User: I want to learn what makes a binder better against one target, the SnoaL-like domain-containing protein, or possibly a single domain of it. The starting point is a 94-residue minibinder.
Target sequence: MPSSPEETLRRMLDLMLVKDTDAAADLWAEDGVAEFPFAVGTSPRLVTGRDAIRVYLGRLPGVLDMREVPAITVHHMENPDTVVAEFSATGRTLCTGEPYRLDYIAVITVQDGLITRYRDYWNPLATASATGTLPELLDALGTEVAR
Starting binder sequence: GFFDLTEEFLKEFKELFKDALKANENPVAVFDPFMNALLSLVNEFERQAKKTKDEEMRKKYKKNAKKIIKLARELQKLYKEHQEEEEKKKKKKQ

Co-folded model of the target and the binder:
Amino acid sequence: MPSSPEETLRRMLDLMLVKDTDAAADLWAEDGVAEFPFAVGTSPRLVTGRDAIRVYLGRLPGVLDMREVPAITVHHMENPDTVVAEFSATGRTLCTGEPYRLDYIAVITVQDGLITRYRDYWNPLATASATGTLPELLDALGTEVAR
Amino acid sequence: GFFDLTEEFLKEFKELFKDALKANENPVAVFDPFMNALLSLVNEFERQAKKTKDEEMRKKYKKNAKKIIKLARELQKLYKEHQEEEEKKKKKKQ
Repeated sequence: MPSSPEETLRRMLDLMLVKDTDAAADLWAEDGVAEFPFAVGTSPRLVTGRDAIRVYLGRLPGVLDMREVPAITVHHMENPDTVVAEFSATGRTLCTGEPYRLDYIAVITVQDGLITRYRDYWNPLATASATGTLPELLDALGTEVAR
Repeated sequence: GFFDLTEEFLKEFKELFKDALKANENPVAVFDPFMNALLSLVNEFERQAKKTKDEEMRKKYKKNAKKIIKLARELQKLYKEHQEEEEKKKKKKQ
């Protein structure tokens, strides 16, 4: 039996927690797509294809030290290939070592055991604060709205 | 997109990244935008590959996208090395 969307999400998160980002990328279809609707600044709104997704996932341990996913709530849809998941990730910032918590809503579609689409509604202000890049983000956004 | 990615360009880009890492107190503020820029460039080459009807140009765009992905993996390795060196400096000051 192919893995469900929920099982696939849990496995990807487990692999990211142990920093095996190459194995996490292998859960994606070759033409899989990651979307980031709330991305601002230099962050990509779209990453297309497993090769690019491998680069995207591979950078994450260098941005945040994610140590735990303490809660996942999964909402099942009429289409069984897609779920909406609410989850938290906790760990330590790399710049200061301070604890952080980030909350996510993700819409994940899995077909034949592989992720074909992942929409990640991550919080850009909270993430920039946790990565120590909030001044850079605020400066960039201030330039755009200075009117 | 119409440029060839030369080995000299790739080498100079890596040196720029390494220099920027040394100059900034928060290495994430360098690493993140460099990686985002490379991912954006991959997206552009893939977009151009889909749009063109010229098979030779399509192959060139796809090849360039793969070169940028390789460069991004190299930057990830350089970043990890930088972070390891910074940890050694912190331990020596203690």
Where does the binder sit?

Model: Mostly on the target's helical stretch from Asp51 to Val63, with further contacts at the Thr42 to Pro44 loop, the strand at Leu46 to Thr48, and the segment from Thr131 to Glu136. The binder reaches these with its second and third helices, plus Asn26 in the loop before helix 2. All the structures and binding outcomes we discuss are computer predictions, not laboratory measurements.

User: Start with leucine 39 to glutamate, in helix 2. How does this edit alter the interaction between binder and target?

Model: The interaction is predicted to be greatly diminished, so the parent sequence keeps Leu39. That leucine packs against the target's Ala52, Val55 and Tyr56. The mutant's interface isn't modelled confidently, so there are no new contacts to read. A likely reason is that glutamate brings a charge into a largely greasy patch.

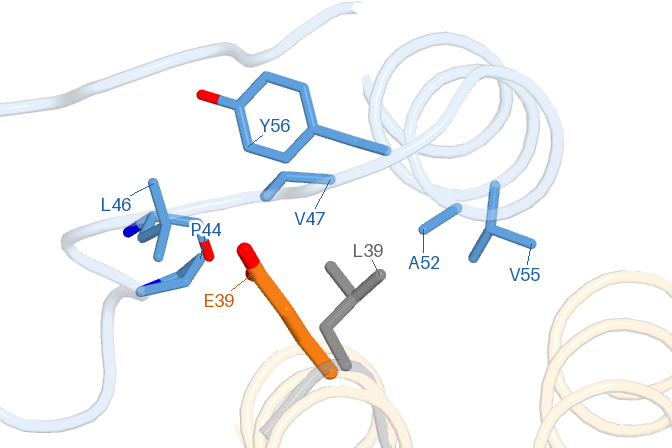
Leucine 39 to glutamate, with the old side chain in gray, the new one in orange and target residues including Ala52, Val55 and Tyr56 in blue. Only one of the repeated predictions is pictured each time, with dashes for its possible hydrogen bonds; the discussion ignores those that don't recur across predictions.

User: Next, a double mutant: valine 28 to serine in helix 2 and glutamine 76 to leucine in helix 3. A gain or a loss?

Model: Seemingly a large loss in predicted binding; neither edit is kept. In the parent sequence, Val28 packs on the target's Val63 and Thr133, while Gln76 hydrogen-bonds to the backbone of Val55 and packs on Gly58. The mutant gives no reliable interface. Serine offers less greasy surface and leucine can't make the side-chain hydrogen bond, so either edit could contribute; the pair can't separate them.

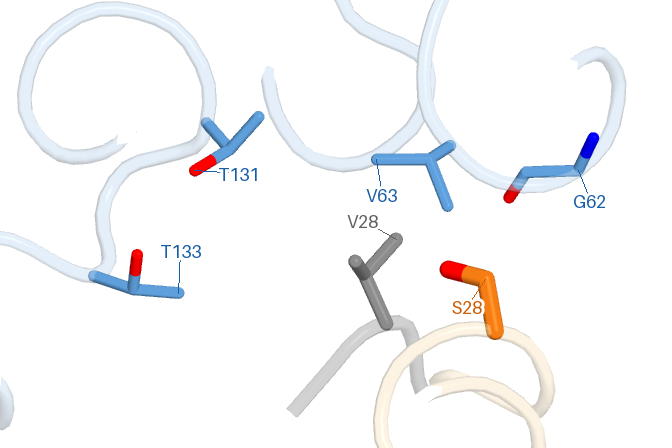
Valine 28 to serine, near the target's Val63 and Thr133.

User: Does arginine 73 to phenylalanine, in helix 3, weaken or strengthen the binder's grip?

Model: It strengthens the predicted grip, and Phe73 joins the parent sequence. Arg73 sits close to the target's Arg54, positive beside positive. Phe73 instead packs on Arg54 and Val55, and the binder's Gln76 now also packs on Arg59. Removing the like charge and adding an aromatic surface probably both help.

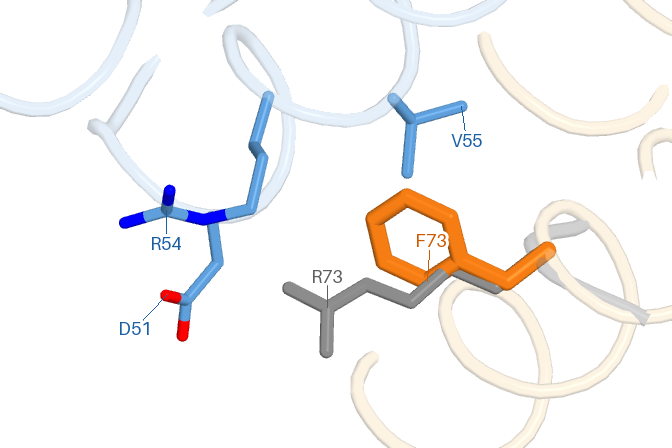
Arginine 73 to phenylalanine, beside the target's Arg54 and Val55.

User: True or false: alanine 72 to glutamate, also in helix 3, would cost the binder some of its binding?

Model: True; a large loss is predicted, and Ala72 stays. The alanine packs on the target's Val55. With glutamate, the modelled interface is no longer trustworthy. The new side chain is both bulkier and charged, which probably suits neither the space nor the valine.

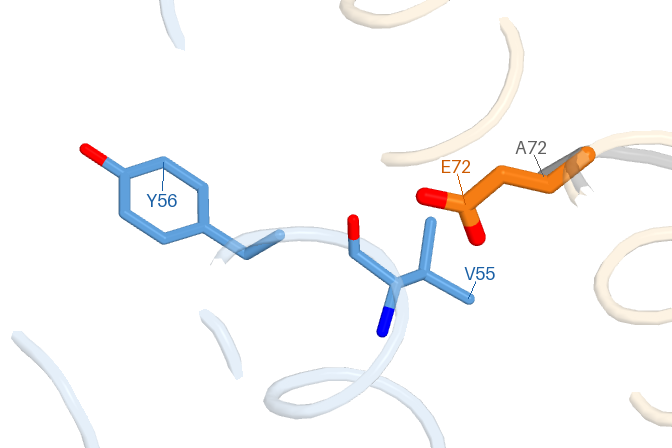
Alanine 72 to glutamate, near the target's Val55 and Tyr56.

User: For my notes, what is the expected effect of phenylalanine 31 to methionine in helix 2 with isoleucine 69 to leucine in helix 3?

Model: Expected to diminish binding greatly, so the parent sequence is unchanged. Phe31 packs on the target's Arg59, Gly62 and Val63; Met31 keeps only Arg59. Leu69 retains Ile69's contacts with Asp51 and Val55 and adds Ala52. The lost aromatic contacts at 31 are a plausible cause, but the edits came together.

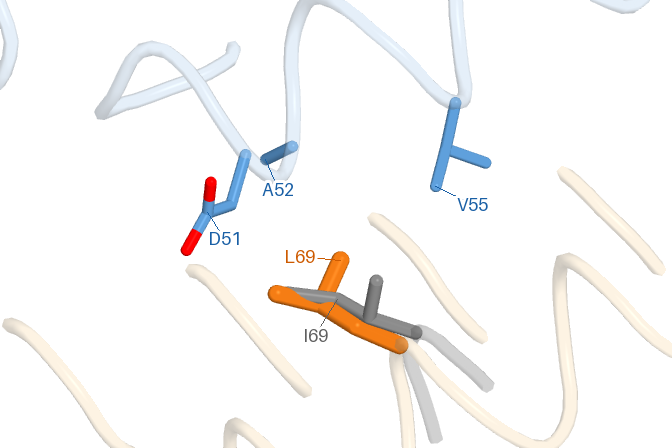
Isoleucine 69 to leucine, near the target's Asp51, Ala52 and Val55.

User: Now two edits in helix 2: aspartate 32 to glutamate and arginine 47 to glutamate. In which direction does affinity shift?

Model: Upward; affinity is predicted to rise, and both edits are carried forward. Asp32 forms a salt bridge with the target's Arg59. Glu32 keeps it and also packs on Val63, perhaps because its side chain is longer. Position 47 has no steady target contact before or after, so its share is unclear.

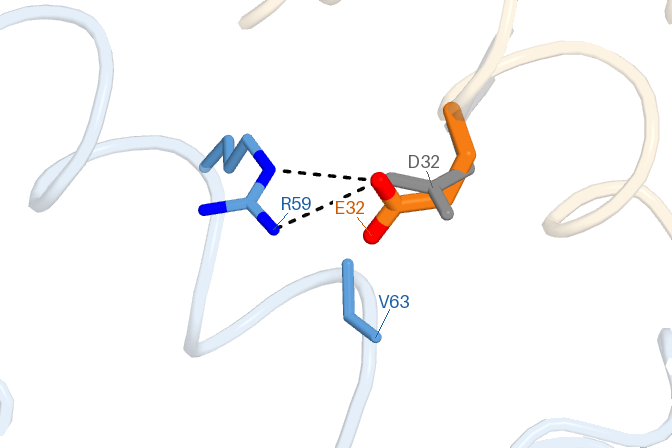
Aspartate 32 to glutamate, near the target's Arg59 and Val63.

User: How does phenylalanine 3 to valine, in the binder's opening loop, alter the interaction?

Model: It is predicted to be diminished, so Phe3 stays. Neither side chain has a steady contact with the target, so the contacts don't explain the loss. An effect within the binder itself is possible, but unproven.

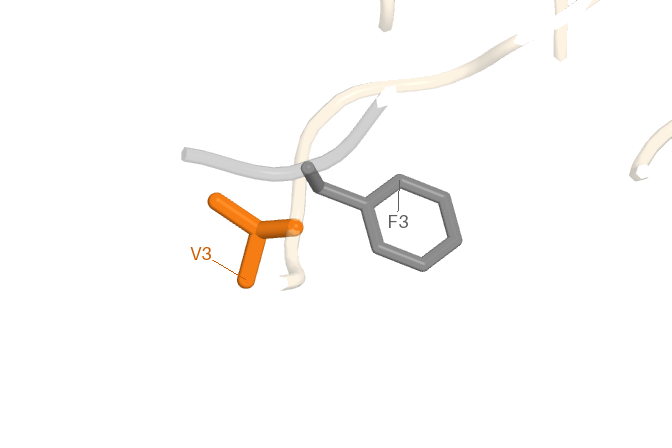
Phenylalanine 3 to valine, with no target residue close enough to be drawn.

User: Glutamate 12 to alanine in helix 1, together with asparagine 26 to lysine in the loop before helix 2: gain or loss?

Model: Seemingly a large loss by prediction, and the parent sequence keeps both residues. Asn26 hydrogen-bonds to the backbone of the target's Thr131 and Gly132. Lys26 keeps only the Gly132 bond, though it gains a salt bridge with Glu136. Phe31 also loses Gly62. Perhaps the new charge pair doesn't repay what is lost; residue 12 touches nothing on the target in either version.

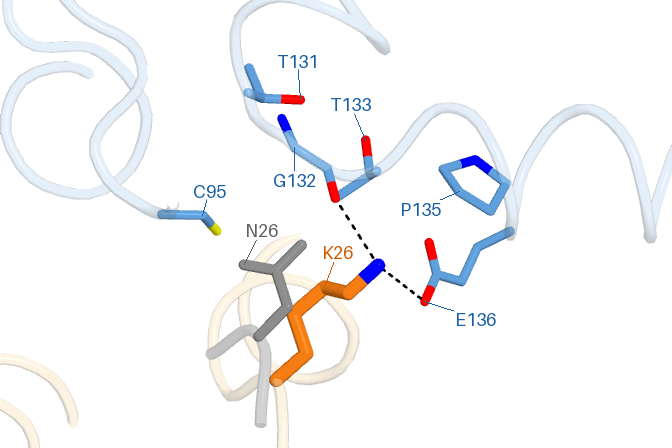
Asparagine 26 to lysine, near the target's Thr131, Gly132 and Glu136.

User: Does asparagine 43 to threonine in helix 2, with glutamine 76 to isoleucine in helix 3, weaken or strengthen the grip?

Model: It weakens the predicted grip severely; neither edit is kept. Thr43 actually does well on paper, holding the hydrogen bond to the backbone of the target's Leu46 and adding one to Thr48. Ile76, however, loses the bond to the Val55 backbone and the Gly58 contact, keeping only Arg59. A greasy side chain can't replace that bond, which may explain the loss, though the pair leaves this open.

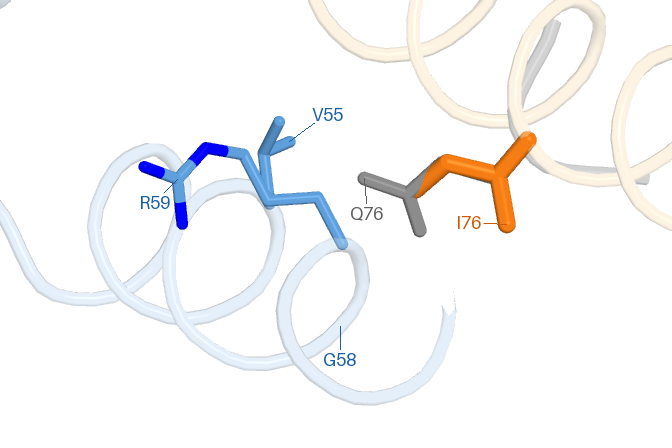
Glutamine 76 to isoleucine, near the target's Val55, Gly58 and Arg59.

User: True or false: phenylalanine 31 to leucine plus glutamate 32 to arginine, both in helix 2, would cost some binding?

Model: True; the predicted loss is large, and the parent sequence stands. Phe31 packs on the target's Arg59, Gly62 and Val63, and Glu32 pairs with Arg59. No dependable interface is modelled for the mutant. Arginine at 32 would set positive against positive, a likely problem, but the change at 31 may matter too.

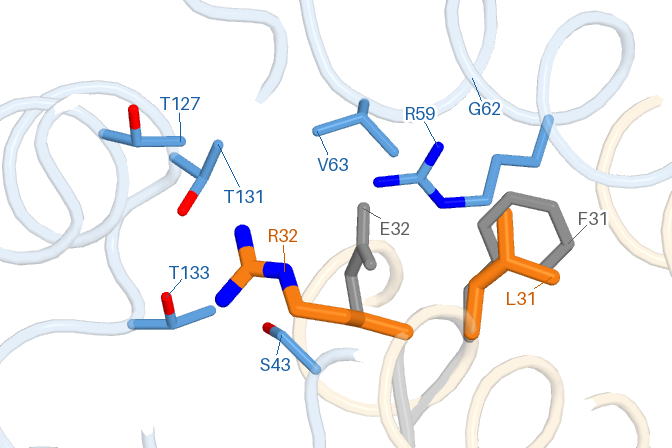
Phenylalanine 31 to leucine and glutamate 32 to arginine, near the target's Arg59, Gly62 and Val63.

User: What is the expected effect of methionine 35 to tyrosine in helix 2 and phenylalanine 73 to histidine in helix 3?

Model: Expected to diminish binding greatly; both parent residues remain. Met35 packs on the target's Arg59, and Phe73 on Arg54 and Val55. The mutant's interface can't be modelled with confidence. Histidine is smaller and more polar than phenylalanine, which may hurt, but tyrosine 35 could equally be responsible.

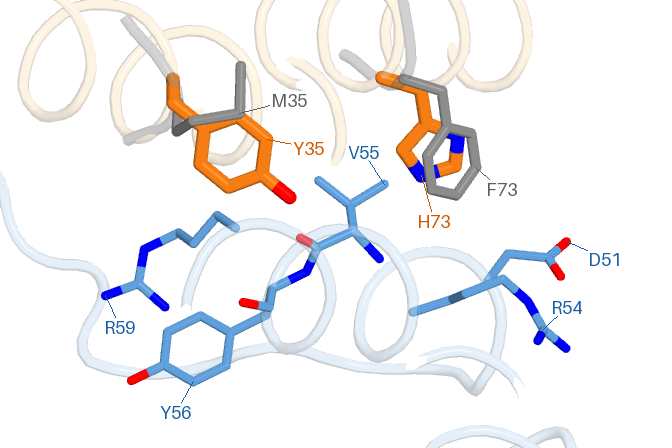
Methionine 35 to tyrosine and phenylalanine 73 to histidine, near the target's Arg54, Val55 and Arg59.

User: Glutamate 32 to phenylalanine and leucine 39 to isoleucine, both in helix 2: which way does affinity move?

Model: Downward, and by a lot, in the predictions; neither edit is adopted. Phe32 still packs on the target's Arg59 and Val63 but gives up the salt bridge. Ile39 trades Ala52 for Val47 while keeping Val55 and Tyr56. Elsewhere, Asn26 loses its bond to Thr131. The missing charge pair is a reasonable suspect, not an isolated cause.

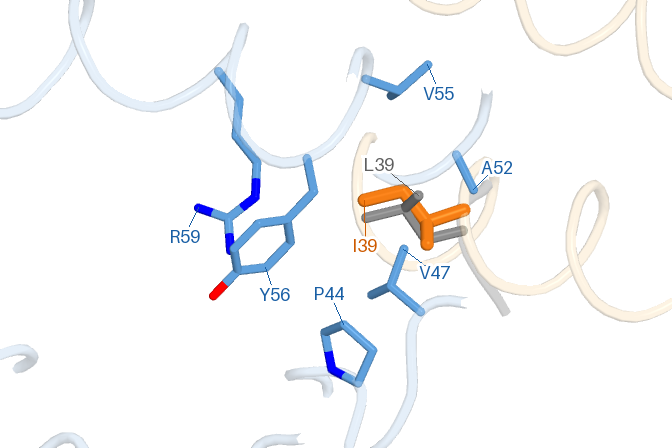
Leucine 39 to isoleucine, near the target's Val47, Ala52, Val55 and Tyr56.

User: How do asparagine 36 to glycine and serine 40 to asparagine, again in helix 2, alter the interaction?

Model: It is predicted to be enhanced, and both edits enter the parent sequence. Asn36 hydrogen-bonds to the target's Thr42 and packs on Pro44; Gly36 makes only slight contact with either. Ser40 has no steady contact, whereas Asn40 hydrogen-bonds to the Thr42 backbone and packs on Pro44, which Leu39 now reaches too. It seems Asn40 takes over the polar role, one turn along, but the edits weren't tested apart.

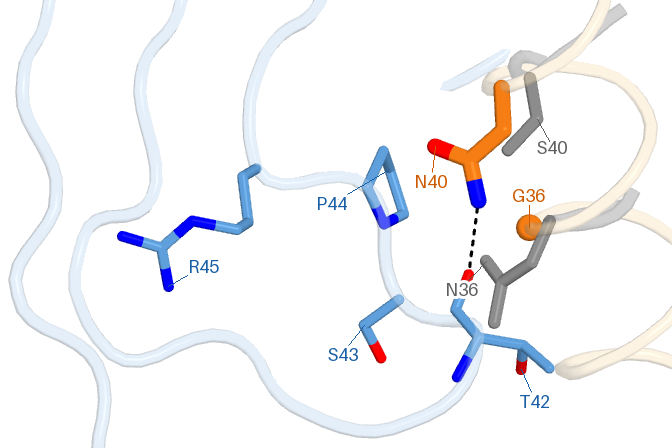
Asparagine 36 to glycine and serine 40 to asparagine, near the target's Thr42 and Pro44.

User: Phenylalanine 9 to glutamine in helix 1 with glutamine 76 to isoleucine in helix 3: gain or loss?

Model: Seemingly a large loss, as predicted, so both parent residues stay. Ile76 still packs on the target's Gly58 and Arg59 but lacks the hydrogen bond to the Val55 backbone, again a plausible weakness. Residue 9 has no steady target contact either way, so its part can't be judged.

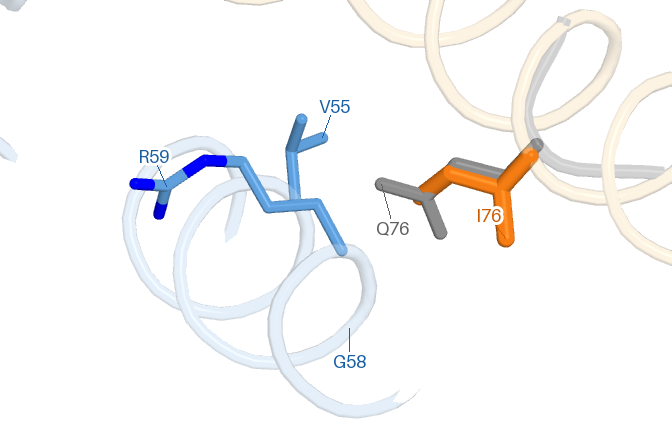
Glutamine 76 to isoleucine, near the target's Val55, Gly58 and Arg59.

User: Does glutamate 46 to tyrosine, in helix 2, weaken or strengthen the grip?

Model: Neither; the predicted grip is essentially unchanged, and the parent sequence keeps Glu46. The glutamate has no steady target contact, while Tyr46 hydrogen-bonds to Asp51. One extra polar contact evidently needn't improve the prediction.

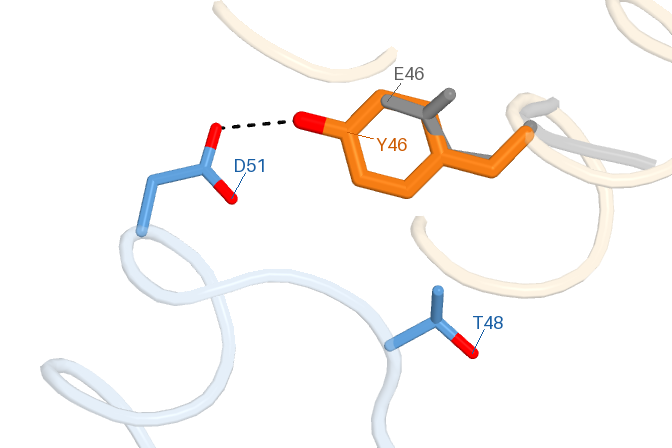
Glutamate 46 to tyrosine, near the target's Thr48 and Asp51.

User: True or false: glycine 36 to proline with asparagine 43 to leucine, both in helix 2, would cost some binding?

Model: True; a large loss is predicted, and neither edit is kept. Pro36 packs on the target's Pro44 and Leu43 on Leu46, both firmer than the slight contacts before. But Asn26 loses its bond to Thr131, and Ala29 loses Glu136. Proline often disturbs a helix, which might explain this, though leucine 43 is not excluded.

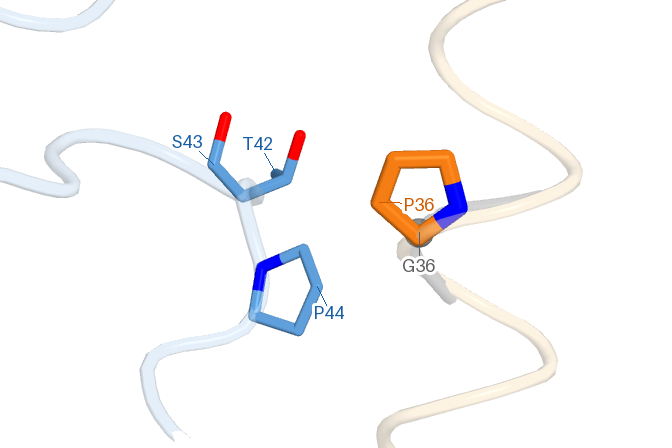
Glycine 36 to proline, near the target's Thr42, Ser43 and Pro44.

User: And the expected effect of leucine 41 to alanine in helix 2 with isoleucine 69 to valine in helix 3?

Model: Expected to have no real effect; the parent sequence stays as it is. Val69 touches the target's Asp51 and Val55 only lightly, where Ile69 packs on them. Residue 41 has no steady contact in either form. The slimmer side chain at 69 seems tolerated, at least in this pair.

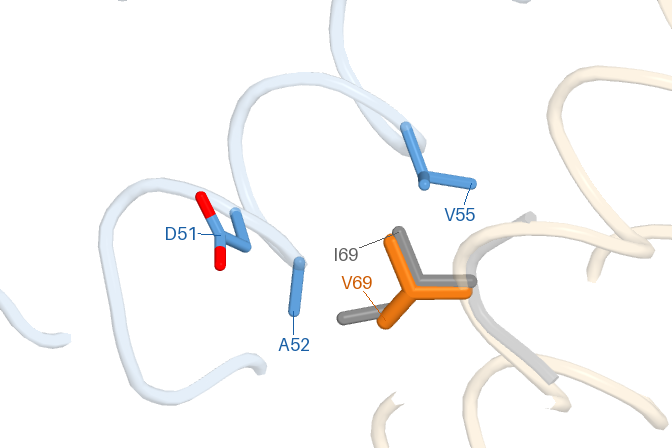
Isoleucine 69 to valine, near the target's Asp51, Ala52 and Val55.

User: So which design comes out best?

Model: The parent sequence as it now stands, with Glu32, Gly36, Asn40, Glu47 and Phe73. It is predicted to bind far better than the starting design, through a confidently modelled interface.
Final binder sequence: GFFDLTEEFLKEFKELFKDALKANENPVAVFEPFMGALLNLVNEFEEQAKKTKDEEMRKKYKKNAKKIIKLAFELQKLYKEHQEEEEKKKKKKQ

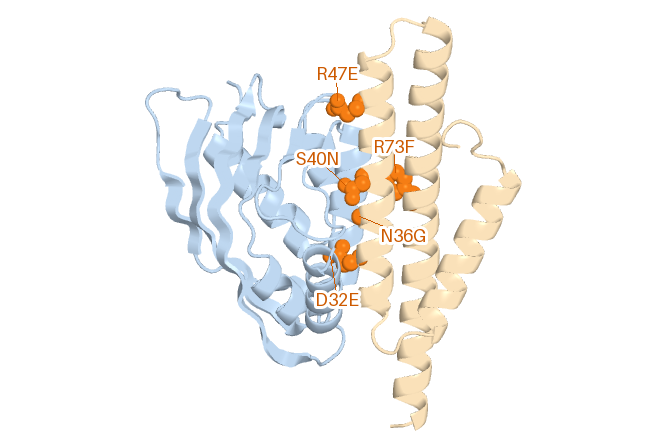
The whole final complex, with the target in pale blue, the binder in pale orange and the side chains that differ from the start as orange spheres.

User: What, then, does this target want from a binder?

Model: The predictions favor a greasy core facing Val55 and its neighbors: leucine at 39, small alanine at 72 and phenylalanine at 73. Glutamate fails badly at both 39 and 72. Position 69 wants a greasy side chain too, but appears less demanding about its exact shape. Phenylalanine at 31 looks worth keeping, since both replacements fell in losing pairs.

Around that core, polar groups need to be matched. An acid at 32 answers the target's Arg59, with glutamate favored over aspartate, though that gain came alongside an edit at 47. Glutamine at 76 reaches the Val55 backbone; every greasy replacement came in a losing pair. Asparagine at 26 serves the Thr131 and Gly132 backbone, and asparagine at 40, paired with glycine at 36, serves Thr42.

Avoid positive charge facing Arg54 or Arg59, acids against the Val55 patch, and, more tentatively, proline at 36. And don't simply count contacts: several losing mutants gained some, and the loss at Phe3 came where the binder doesn't touch the target at all.